Scientist: The antibody Fv covers a patch of strands and loops on Photobacterium aminopeptidase N, where acidic side chains lie beside exposed leucines and a valine.

The target sequence is: MTGIPLYGCRHMDHAARLLEIDGPDFDYDNFAVVAETLLQQLGMTVVEKEANADLHVWLVDFEGCRMLLKGEHYSGQMWLEGLDSEAEETMRFLAGLLGKG

The starting Fv is: VH: QVQLVQSGAEVKKPGASVKVSCKASGYTLIISSINWVRQATGQGLEWMGWILMFDGYTGYAQKFQGRVTMTRNTSISTAYMELSSLRSEDTAVYYCARGSEEDDSSFFAYWGQGTTVTVSS VL: QSVLTQPPSVSAAPGQKVTISCSGSSSNIGRFGVSWYQQLPGTAPKLLIYDNNKRPSGIPDRFSGSKSGTSATLGITGLQTGDEADYYCGTLDKSLGSGAVFGGGTKLTVL

This is the structural model for those sequences.
Amino acid sequence: MTGIPLYGCRHMDHAARLLEIDGPDFDYDNFAVVAETLLQQLGMTVVEKEANADLHVWLVDFEGCRMLLKGEHYSGQMWLEGLDSEAEETMRFLAGLLGKG
Amino acid sequence: QVQLVQSGAEVKKPGASVKVSCKASGYTLIISSINWVRQATGQGLEWMGWILMFDGYTGYAQKFQGRVTMTRNTSISTAYMELSSLRSEDTAVYYCARGSEEDDSSFFAYWGQGTTVTVSS
Amino acid sequence: QSVLTQPPSVSAAPGQKVTISCSGSSSNIGRFGVSWYQQLPGTAPKLLIYDNNKRPSGIPDRFSGSKSGTSATLGITGLQTGDEADYYCGTLDKSLGSGAVFGGGTKLTVL
């Protein structure tokens, strides 16, 4: 029995500014629990939430750098998207935090 | 006040395409989505798909895959729904709709006035 | 592509109470919050109830909602002639490729 859920970097696509995340399974109902735990571990905060049909989309912030956290509940995939080139360094840092699990 | 204002009525021939616009105003959220729902005369509501205004992410109902394209122009806060290869069964009122700024789970708090699309020869 | 079942019509006299049912399954009502919409003739739908039993601002408390298992119910008390409309339930559906789903609608007649 483990305590805190383990999150990791599945893949970082630097050109697309996509950081794919491995973590606990989720569906539409429990995405918020999984995502809030991830963000707490990364030191990120939530600015806005949106959900529809097959996707949760959260606008999140890391020390002034805004990104989108997305969770597609049909496939169970979760990832961060950088909004522009200013996010690239922050996303590399976050990938390092996750990948060194 | 959140408002959704749609483009005017359209008459099209079978095989043509139609593009309906939905201009959103009066809301404060940075990210939001627009859903498209249609209603044939004397029939119920049918969800077609949605678009996330912020980055253009879309999800389409399986029935419309391959015929529907949803886009947006963020500079004018406008969403578009284009339906191609029209047939008489596509004659309907087309609505755009979105959730509340207060709570967005599984509801459509705001609706456009509707756009009548008539497909006839 | 509705998988939600509503009675096609209901009726009652002014001042009376009516309920409108919405039957679904574990992949929709049993899983997600239910909303209810009123559509007056010639107008767009209007949200009455969301998340099973919550009312948006401006909706009087004579409109109520509830959910039990895979079924939902809209209740309307103190019926007025202006309540004569079509009523739709709606929710999400977990089924492959499905997003929002609506019931077939219920025509309310106030006699």

Colleague: All structures here are model-generated, and effects on binding are predicted by scoring them, not measured. Numbering is sequential along each chain. H: and L: mark the binder's heavy and light chains, and target residues have no prefix.

Scientist: What do H:D104R and L:L92F do?

Colleague: H:Asp104 grazes Lys49, Glu50 and Ala51, while L:Leu92 rests against Tyr28. This candidate is about level by the score, so the parent sequence, our running best, stays. Arginine only skims the target, and phenylalanine trades Tyr28 for Ala53, apparently for no net gain.

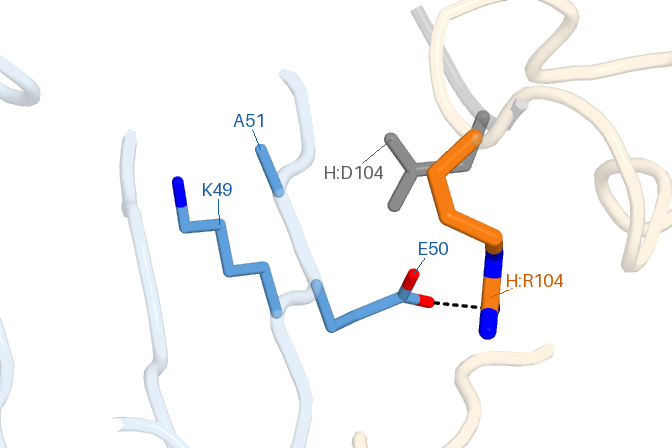
H:D104R near Lys49, Glu50 and Ala51, with the old side chain gray, the new one orange and target residues blue. Only one of the repeated predictions is pictured each time, with dashes for its possible hydrogen bonds; the description keeps to bonds found in a majority of the models.

Scientist: And H:D103G?

Colleague: H:Asp103 has no steady contact. The substitution is superior by the score and enters the parent sequence. Both H:Gly103 and H:Ser105 now form backbone-to-backbone hydrogen bonds with Ala51, and the serine also bonds to Glu50. Elsewhere, L:Arg31 loses its salt bridges and H:Asn35 its bond to Asn52. Glycine probably lets CDR-H3 settle closer, while removing a negative charge near an acidic surface.

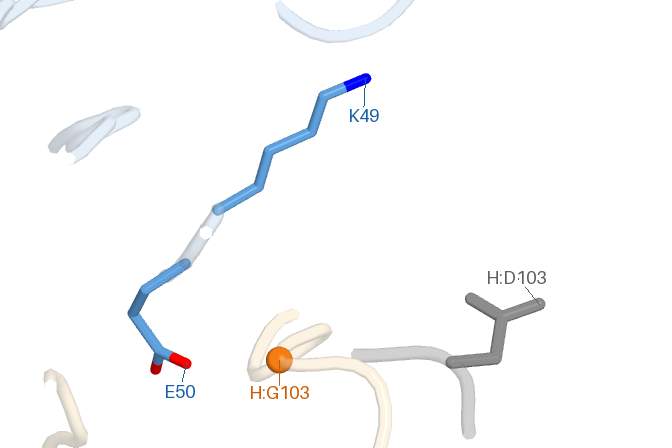
H:D103G near Lys49 and Glu50, with the old binder laid onto the new pose.

Scientist: What about H:S105Q?

Colleague: Besides those bonds to Glu50 and Ala51, H:Ser105 touches Asn52. By the score little changes, and serine stays. Glutamine keeps both bonds, which may matter more than the packing it adds.

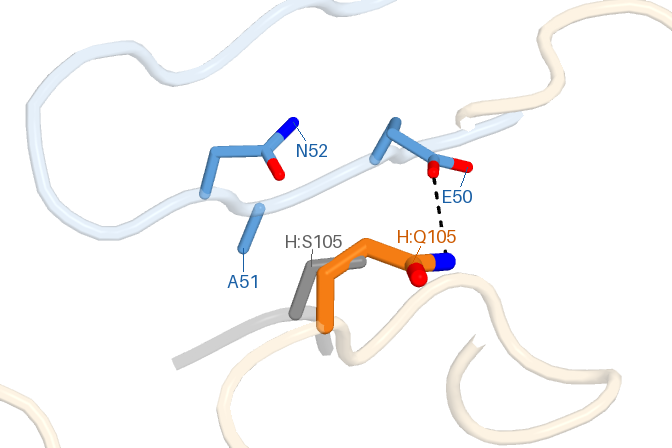
H:S105Q beside Glu50, Ala51 and Asn52.

Scientist: How about H:D104Y with L:R31K?

Colleague: H:Asp104 now hydrogen-bonds to Tyr28, and L:Arg31 brushes Asp27 and Asp29. The pair is inferior by the score. Tyrosine lies against Lys49, Glu50 and Ala51, and lysine forms salt bridges with both aspartates. However, both backbone bonds to Ala51 disappear, which probably outweighs those gains.

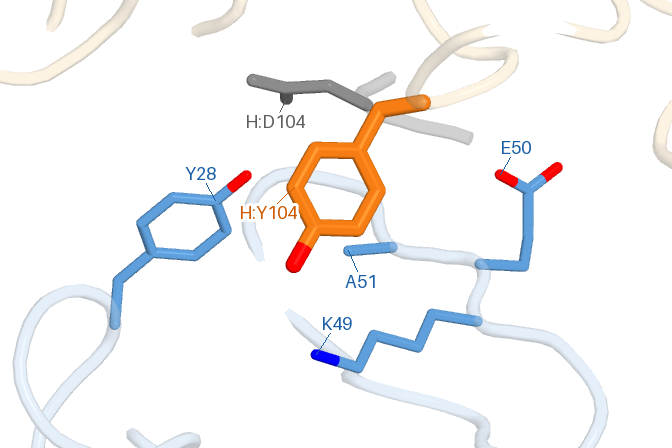
H:D104Y with Tyr28, Lys49, Glu50 and Ala51.

Scientist: And H:F54I with L:G99S?

Colleague: H:Phe54 sits against Leu68 and Leu83, while L:Gly99 skims Ala53 and Tyr74. Superior by the score, this candidate becomes the parent sequence. Isoleucine meets the same leucines, and serine lightly touches Ala53 and Asp54. Such similar contacts don't explain the gain, and neither substitution can be credited alone.

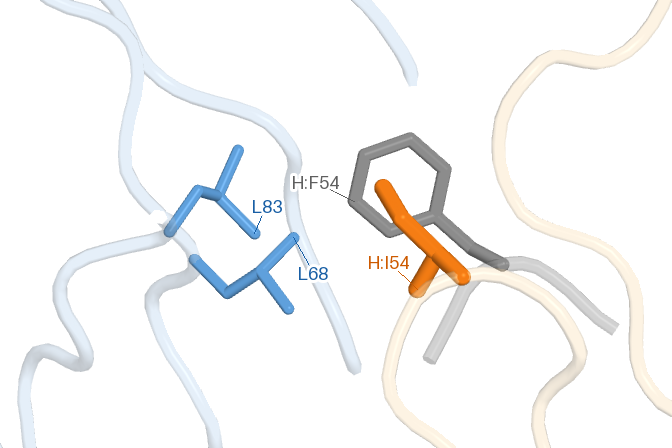
H:F54I beside Leu68 and Leu83.

Scientist: In CDR-H1, what about H:L29K with H:I31H?

Colleague: H:Leu29 leans on Glu48. H:Ile31 has a backbone bond to Glu48 and also touches Glu50, Val57, Trp58 and Leu59. The result is inferior by the score. Lysine gains a salt bridge to Glu50 and histidine a hydrogen bond to Glu48, but position 31 leaves the hydrophobic residues. The new bonds may not repay the cost of taking polar groups out of water.

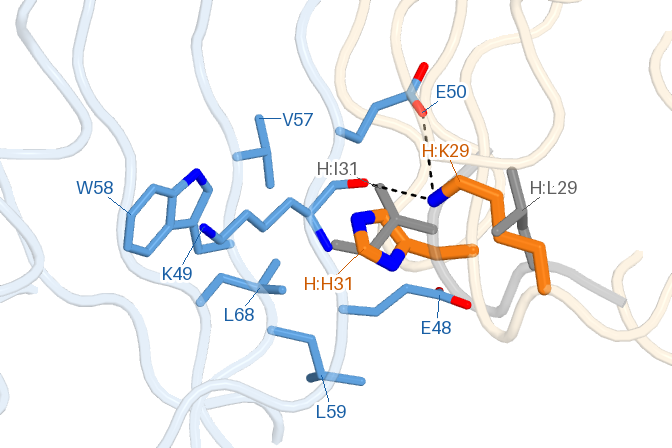
H:I31H and H:L29K with target residues including Glu48, Glu50 and Val57.

Scientist: Suppose H:L29K comes with H:S33K instead?

Colleague: H:Leu29 touches Glu48, and H:Ser33 hydrogen-bonds to Glu50 and Asn52. This too is inferior by the score. H:Lys29 again pairs with Glu50, but H:Lys33 loses serine's bonds and H:Gly103 releases Ala51. A long side chain may fit poorly at 33, despite its complementary charge.

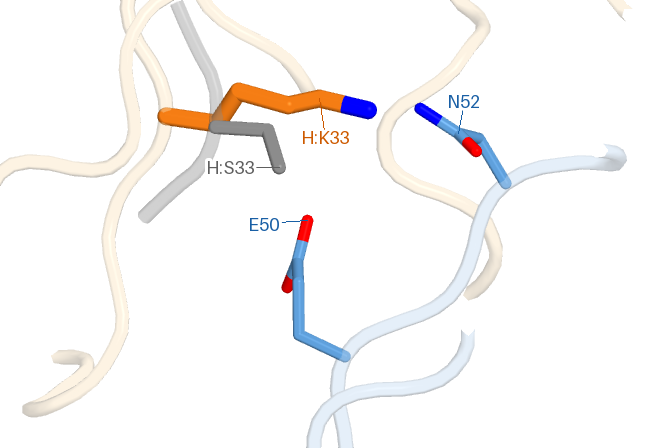
H:S33K near Glu50 and Asn52.

Scientist: And H:L29Y with H:S33Y?

Colleague: They replace the same leucine on Glu48 and serine on Glu50 and Asn52. By the score, the candidate is inferior. H:Tyr29 still touches Glu48, and H:Tyr33 adds packing and a bond to the Leu55 backbone. Yet serine's bonds and the H:Gly103 bond vanish again, consistent with crowding.

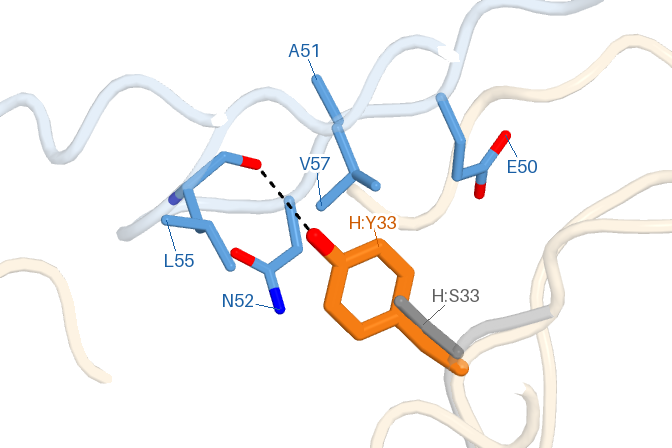
H:S33Y among Glu50, Ala51, Asn52, Leu55 and Val57.

Scientist: What does H:S106I do?

Colleague: H:Ser106 only grazes Tyr28, Ala51 and Asn52. Its replacement is far inferior by the score. Isoleucine presses against Ala51 and Asn52, while neighbouring H:Ser105 loses its bonds to Glu50 and Ala51. Serine probably supports a loop shape that allows those bonds.

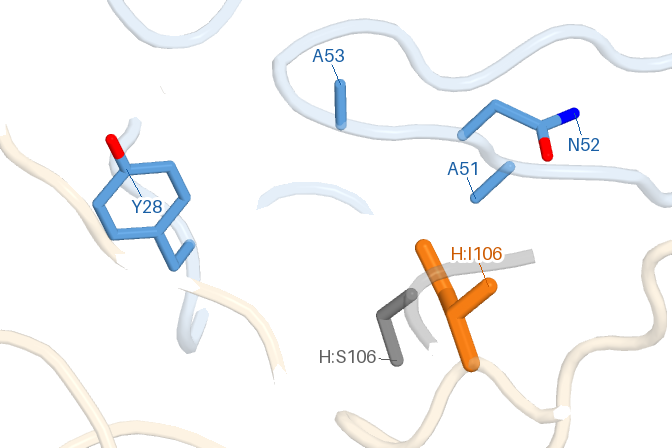
H:S106I with Tyr28, Ala51, Asn52 and Ala53.

Scientist: In CDR-L3, how do L:S98I and L:A100W fare?

Colleague: L:Ser98 hydrogen-bonds to His73, and L:Ala100 brushes Ala53. Together the substitutions are inferior by the score. Isoleucine exchanges that bond for broader packing, tryptophan scarcely reaches Asn52, and H:Gly103 loses Ala51. The added bulk may shift the heavy chain's seating.

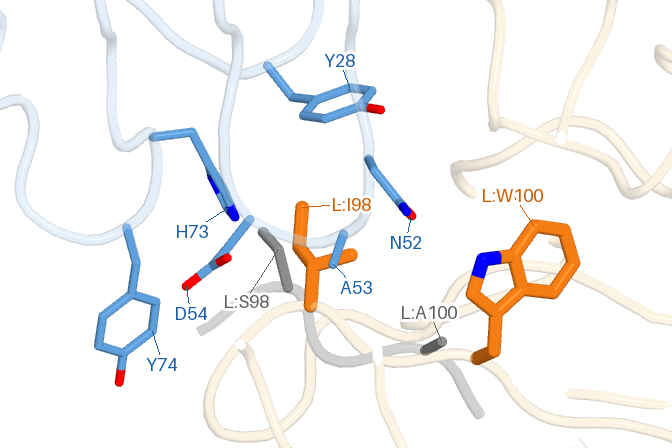
L:S98I and L:A100W with target residues including Asn52, Ala53 and His73.

Scientist: What about H:D55M with L:R31N?

Colleague: H:Asp55 touches Leu68 and forms a salt bridge with Lys70, though close to acidic Glu81. L:Arg31 skims Asp27. The candidate comes out inferior by the score. Methionine rests on Leu83, and asparagine has no steady contact. Losing the salt bridge plausibly costs more than relieving the repulsion saves.

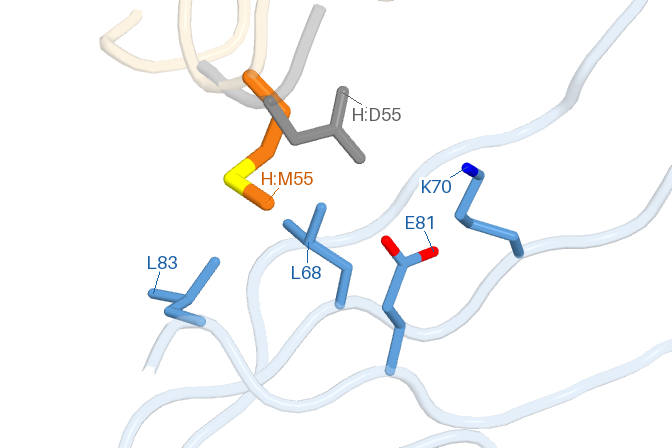
H:D55M among Leu68, Lys70, Glu81 and Leu83.

Scientist: And H:I31K with H:S106L?

Colleague: H:Ile31 spans the strands carrying Glu48 and Val57, while H:Ser106 lightly meets Tyr28, Ala51 and Asn52. By the score, this is far inferior. The predictions give no reliable placement, so contacts cannot explain it, although H:S106I makes the change at 106 a suspect.

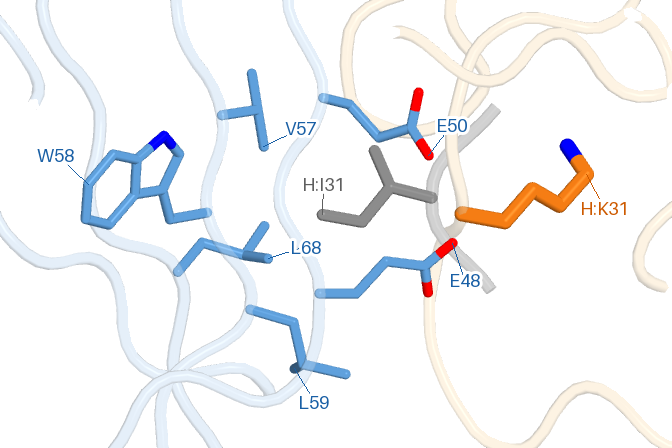
H:I31K with target residues including Glu48, Val57 and Leu59.

Scientist: How about H:I54Y with H:S105R?

Colleague: H:Ile54 contacts Leu68 and Leu83, and H:Ser105 bonds to Glu50 and Ala51. This pair is far inferior by the score as well. Tyrosine retains both leucines, but arginine merely brushes Tyr28, and both backbone bonds to Ala51 go. Dislodging CDR-H3 is a likely cause.

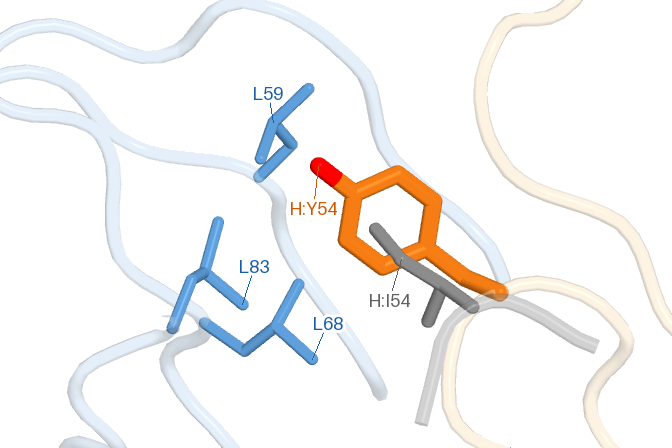
H:I54Y beside Leu59, Leu68 and Leu83.

Scientist: What happens with H:I54V and H:S106G?

Colleague: The isoleucine lies on those two leucines, and the serine skims Tyr28, Ala51 and Asn52. The candidate is inferior by the score, and by a wide margin. Valine hardly reaches the leucines, glycine has no steady contact, and H:Gly103 loses its bond. Thinner packing and a looser loop may both contribute.

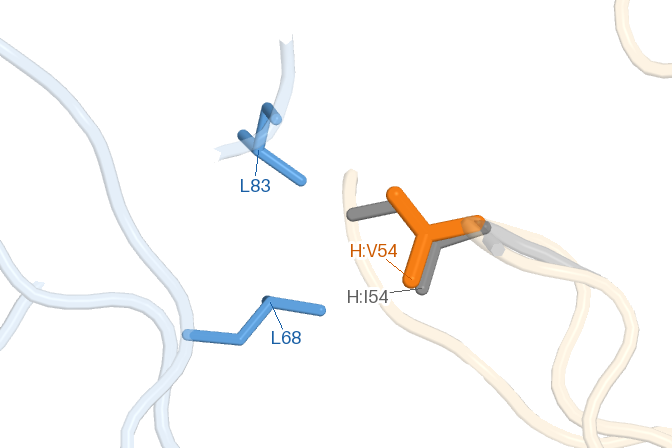
H:I54V beside Leu68 and Leu83.

Scientist: And H:D104L with L:S98G?

Colleague: In this parent sequence, H:Asp104 grazes Tyr28 and Ala51, and L:Ser98 bonds to His73. The outcome is far inferior by the score. Leucine settles against Ala51, and glycine gives up the His73 bond. That loss may contribute, but the contacts don't explain so large a drop.

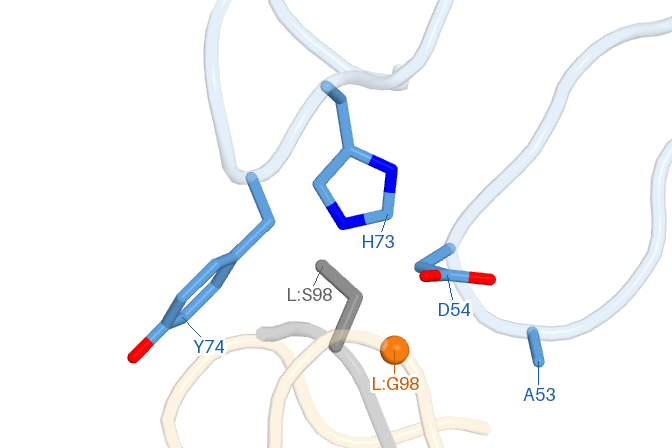
L:S98G near Ala53, Asp54, His73 and Tyr74.

Scientist: What about H:G103S with H:S106D?

Colleague: H:Gly103 bonds to the Ala51 backbone, and H:Ser106 brushes Tyr28, Ala51 and Asn52. Replacing them proves inferior by the score. Aspartate touches Asn52 and bonds to the Ala53 backbone, but H:Ser103 has no steady contact and H:Ser105 loses its bonds. Either substitution could be reshaping the loop.

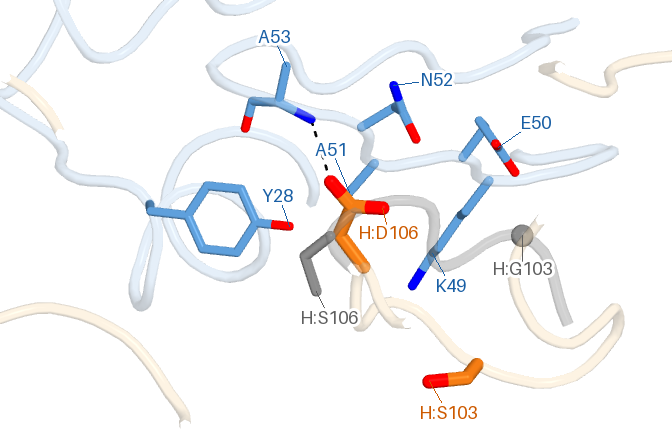
H:S106D and H:G103S with target residues including Ala51, Asn52 and Ala53.

Scientist: And H:I30R with H:I31N?

Colleague: Both isoleucines make backbone bonds to Glu48 and touch Leu59, with H:Ile31 also reaching Glu50, Val57 and Trp58. This candidate is superior by the score and becomes the parent sequence. The Glu48 bonds persist, asparagine bonds to the Val57 backbone, and H:Ile54 shifts from Leu83 to Leu59. Arginine sits near Arg66, a like charge. The new Val57 bond, which histidine lacks, may offset the lost packing, but neither substitution is tested alone.

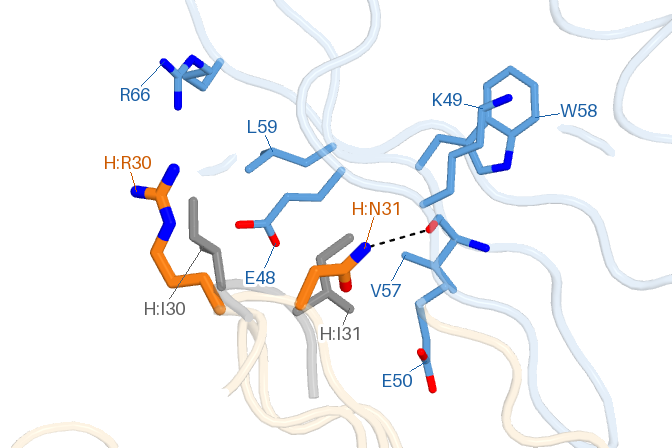
H:I31N and H:I30R with target residues including Glu48, Val57, Leu59 and Arg66.

Scientist: What do H:L29N and H:L52V do?

Colleague: H:Leu29 rests on Glu48, and H:Leu52 on Val57. By the score, the pair is far inferior. Both new residues keep those partners, while H:Trp47 loses Ala53 and H:Asp104 its bond to Tyr28. Shorter side chains may fit less snugly, though the size of the drop is unexplained.

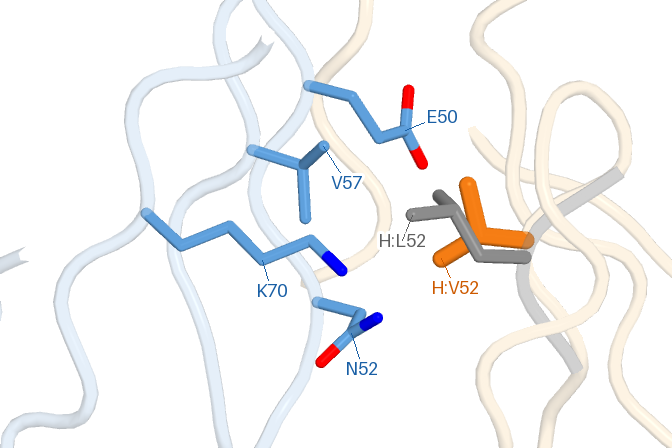
H:L52V with Glu50, Asn52, Val57 and Lys70.

Scientist: Which design is best overall?

Colleague: The one carrying H:I30R, H:I31N, H:F54I, H:D103G and L:G99S. It is far superior to the start by the score, and its interface is confidently predicted.

Its sequence is: VH: QVQLVQSGAEVKKPGASVKVSCKASGYTLRNSSINWVRQATGQGLEWMGWILMIDGYTGYAQKFQGRVTMTRNTSISTAYMELSSLRSEDTAVYYCARGSEEGDSSFFAYWGQGTTVTVSS VL: QSVLTQPPSVSAAPGQKVTISCSGSSSNIGRFGVSWYQQLPGTAPKLLIYDNNKRPSGIPDRFSGSKSGTSATLGITGLQTGDEADYYCGTLDKSLGSSAVFGGGTKLTVL

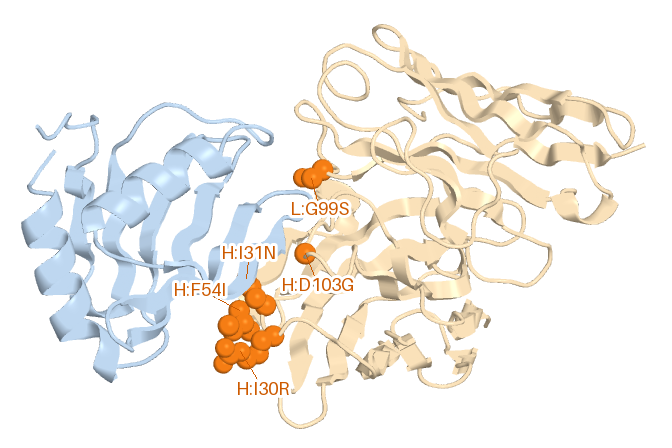
The final complex, with the target pale blue, the binder pale orange and side chains that differ from the start as orange spheres.

Scientist: So what does this target want from a binder?

Colleague: The predictions favor hydrogen bonds along the stretch from Glu48 to Asn52. The backbones of H:Arg30 and H:Asn31 meet Glu48, small polar H:Ser33 meets Glu50 and Asn52, and CDR-H3 pairs with the Ala51 backbone. That loop does best with glycine at 103 and serine at 106, and accepts serine or glutamine at 105.

Around this core, they favor aliphatic H:Leu29, H:Leu52 and H:Ile54 on the strands, aromatic H:Trp50 over Asn52, Asp54 and Leu55, and acidic H:Asp55 opposite Lys70, with the light chain covering Tyr28 and Tyr74. They disfavor candidates with bulk at H:Ser33, and those that gain packing or salt bridges at the expense of the backbone bonds to Ala51.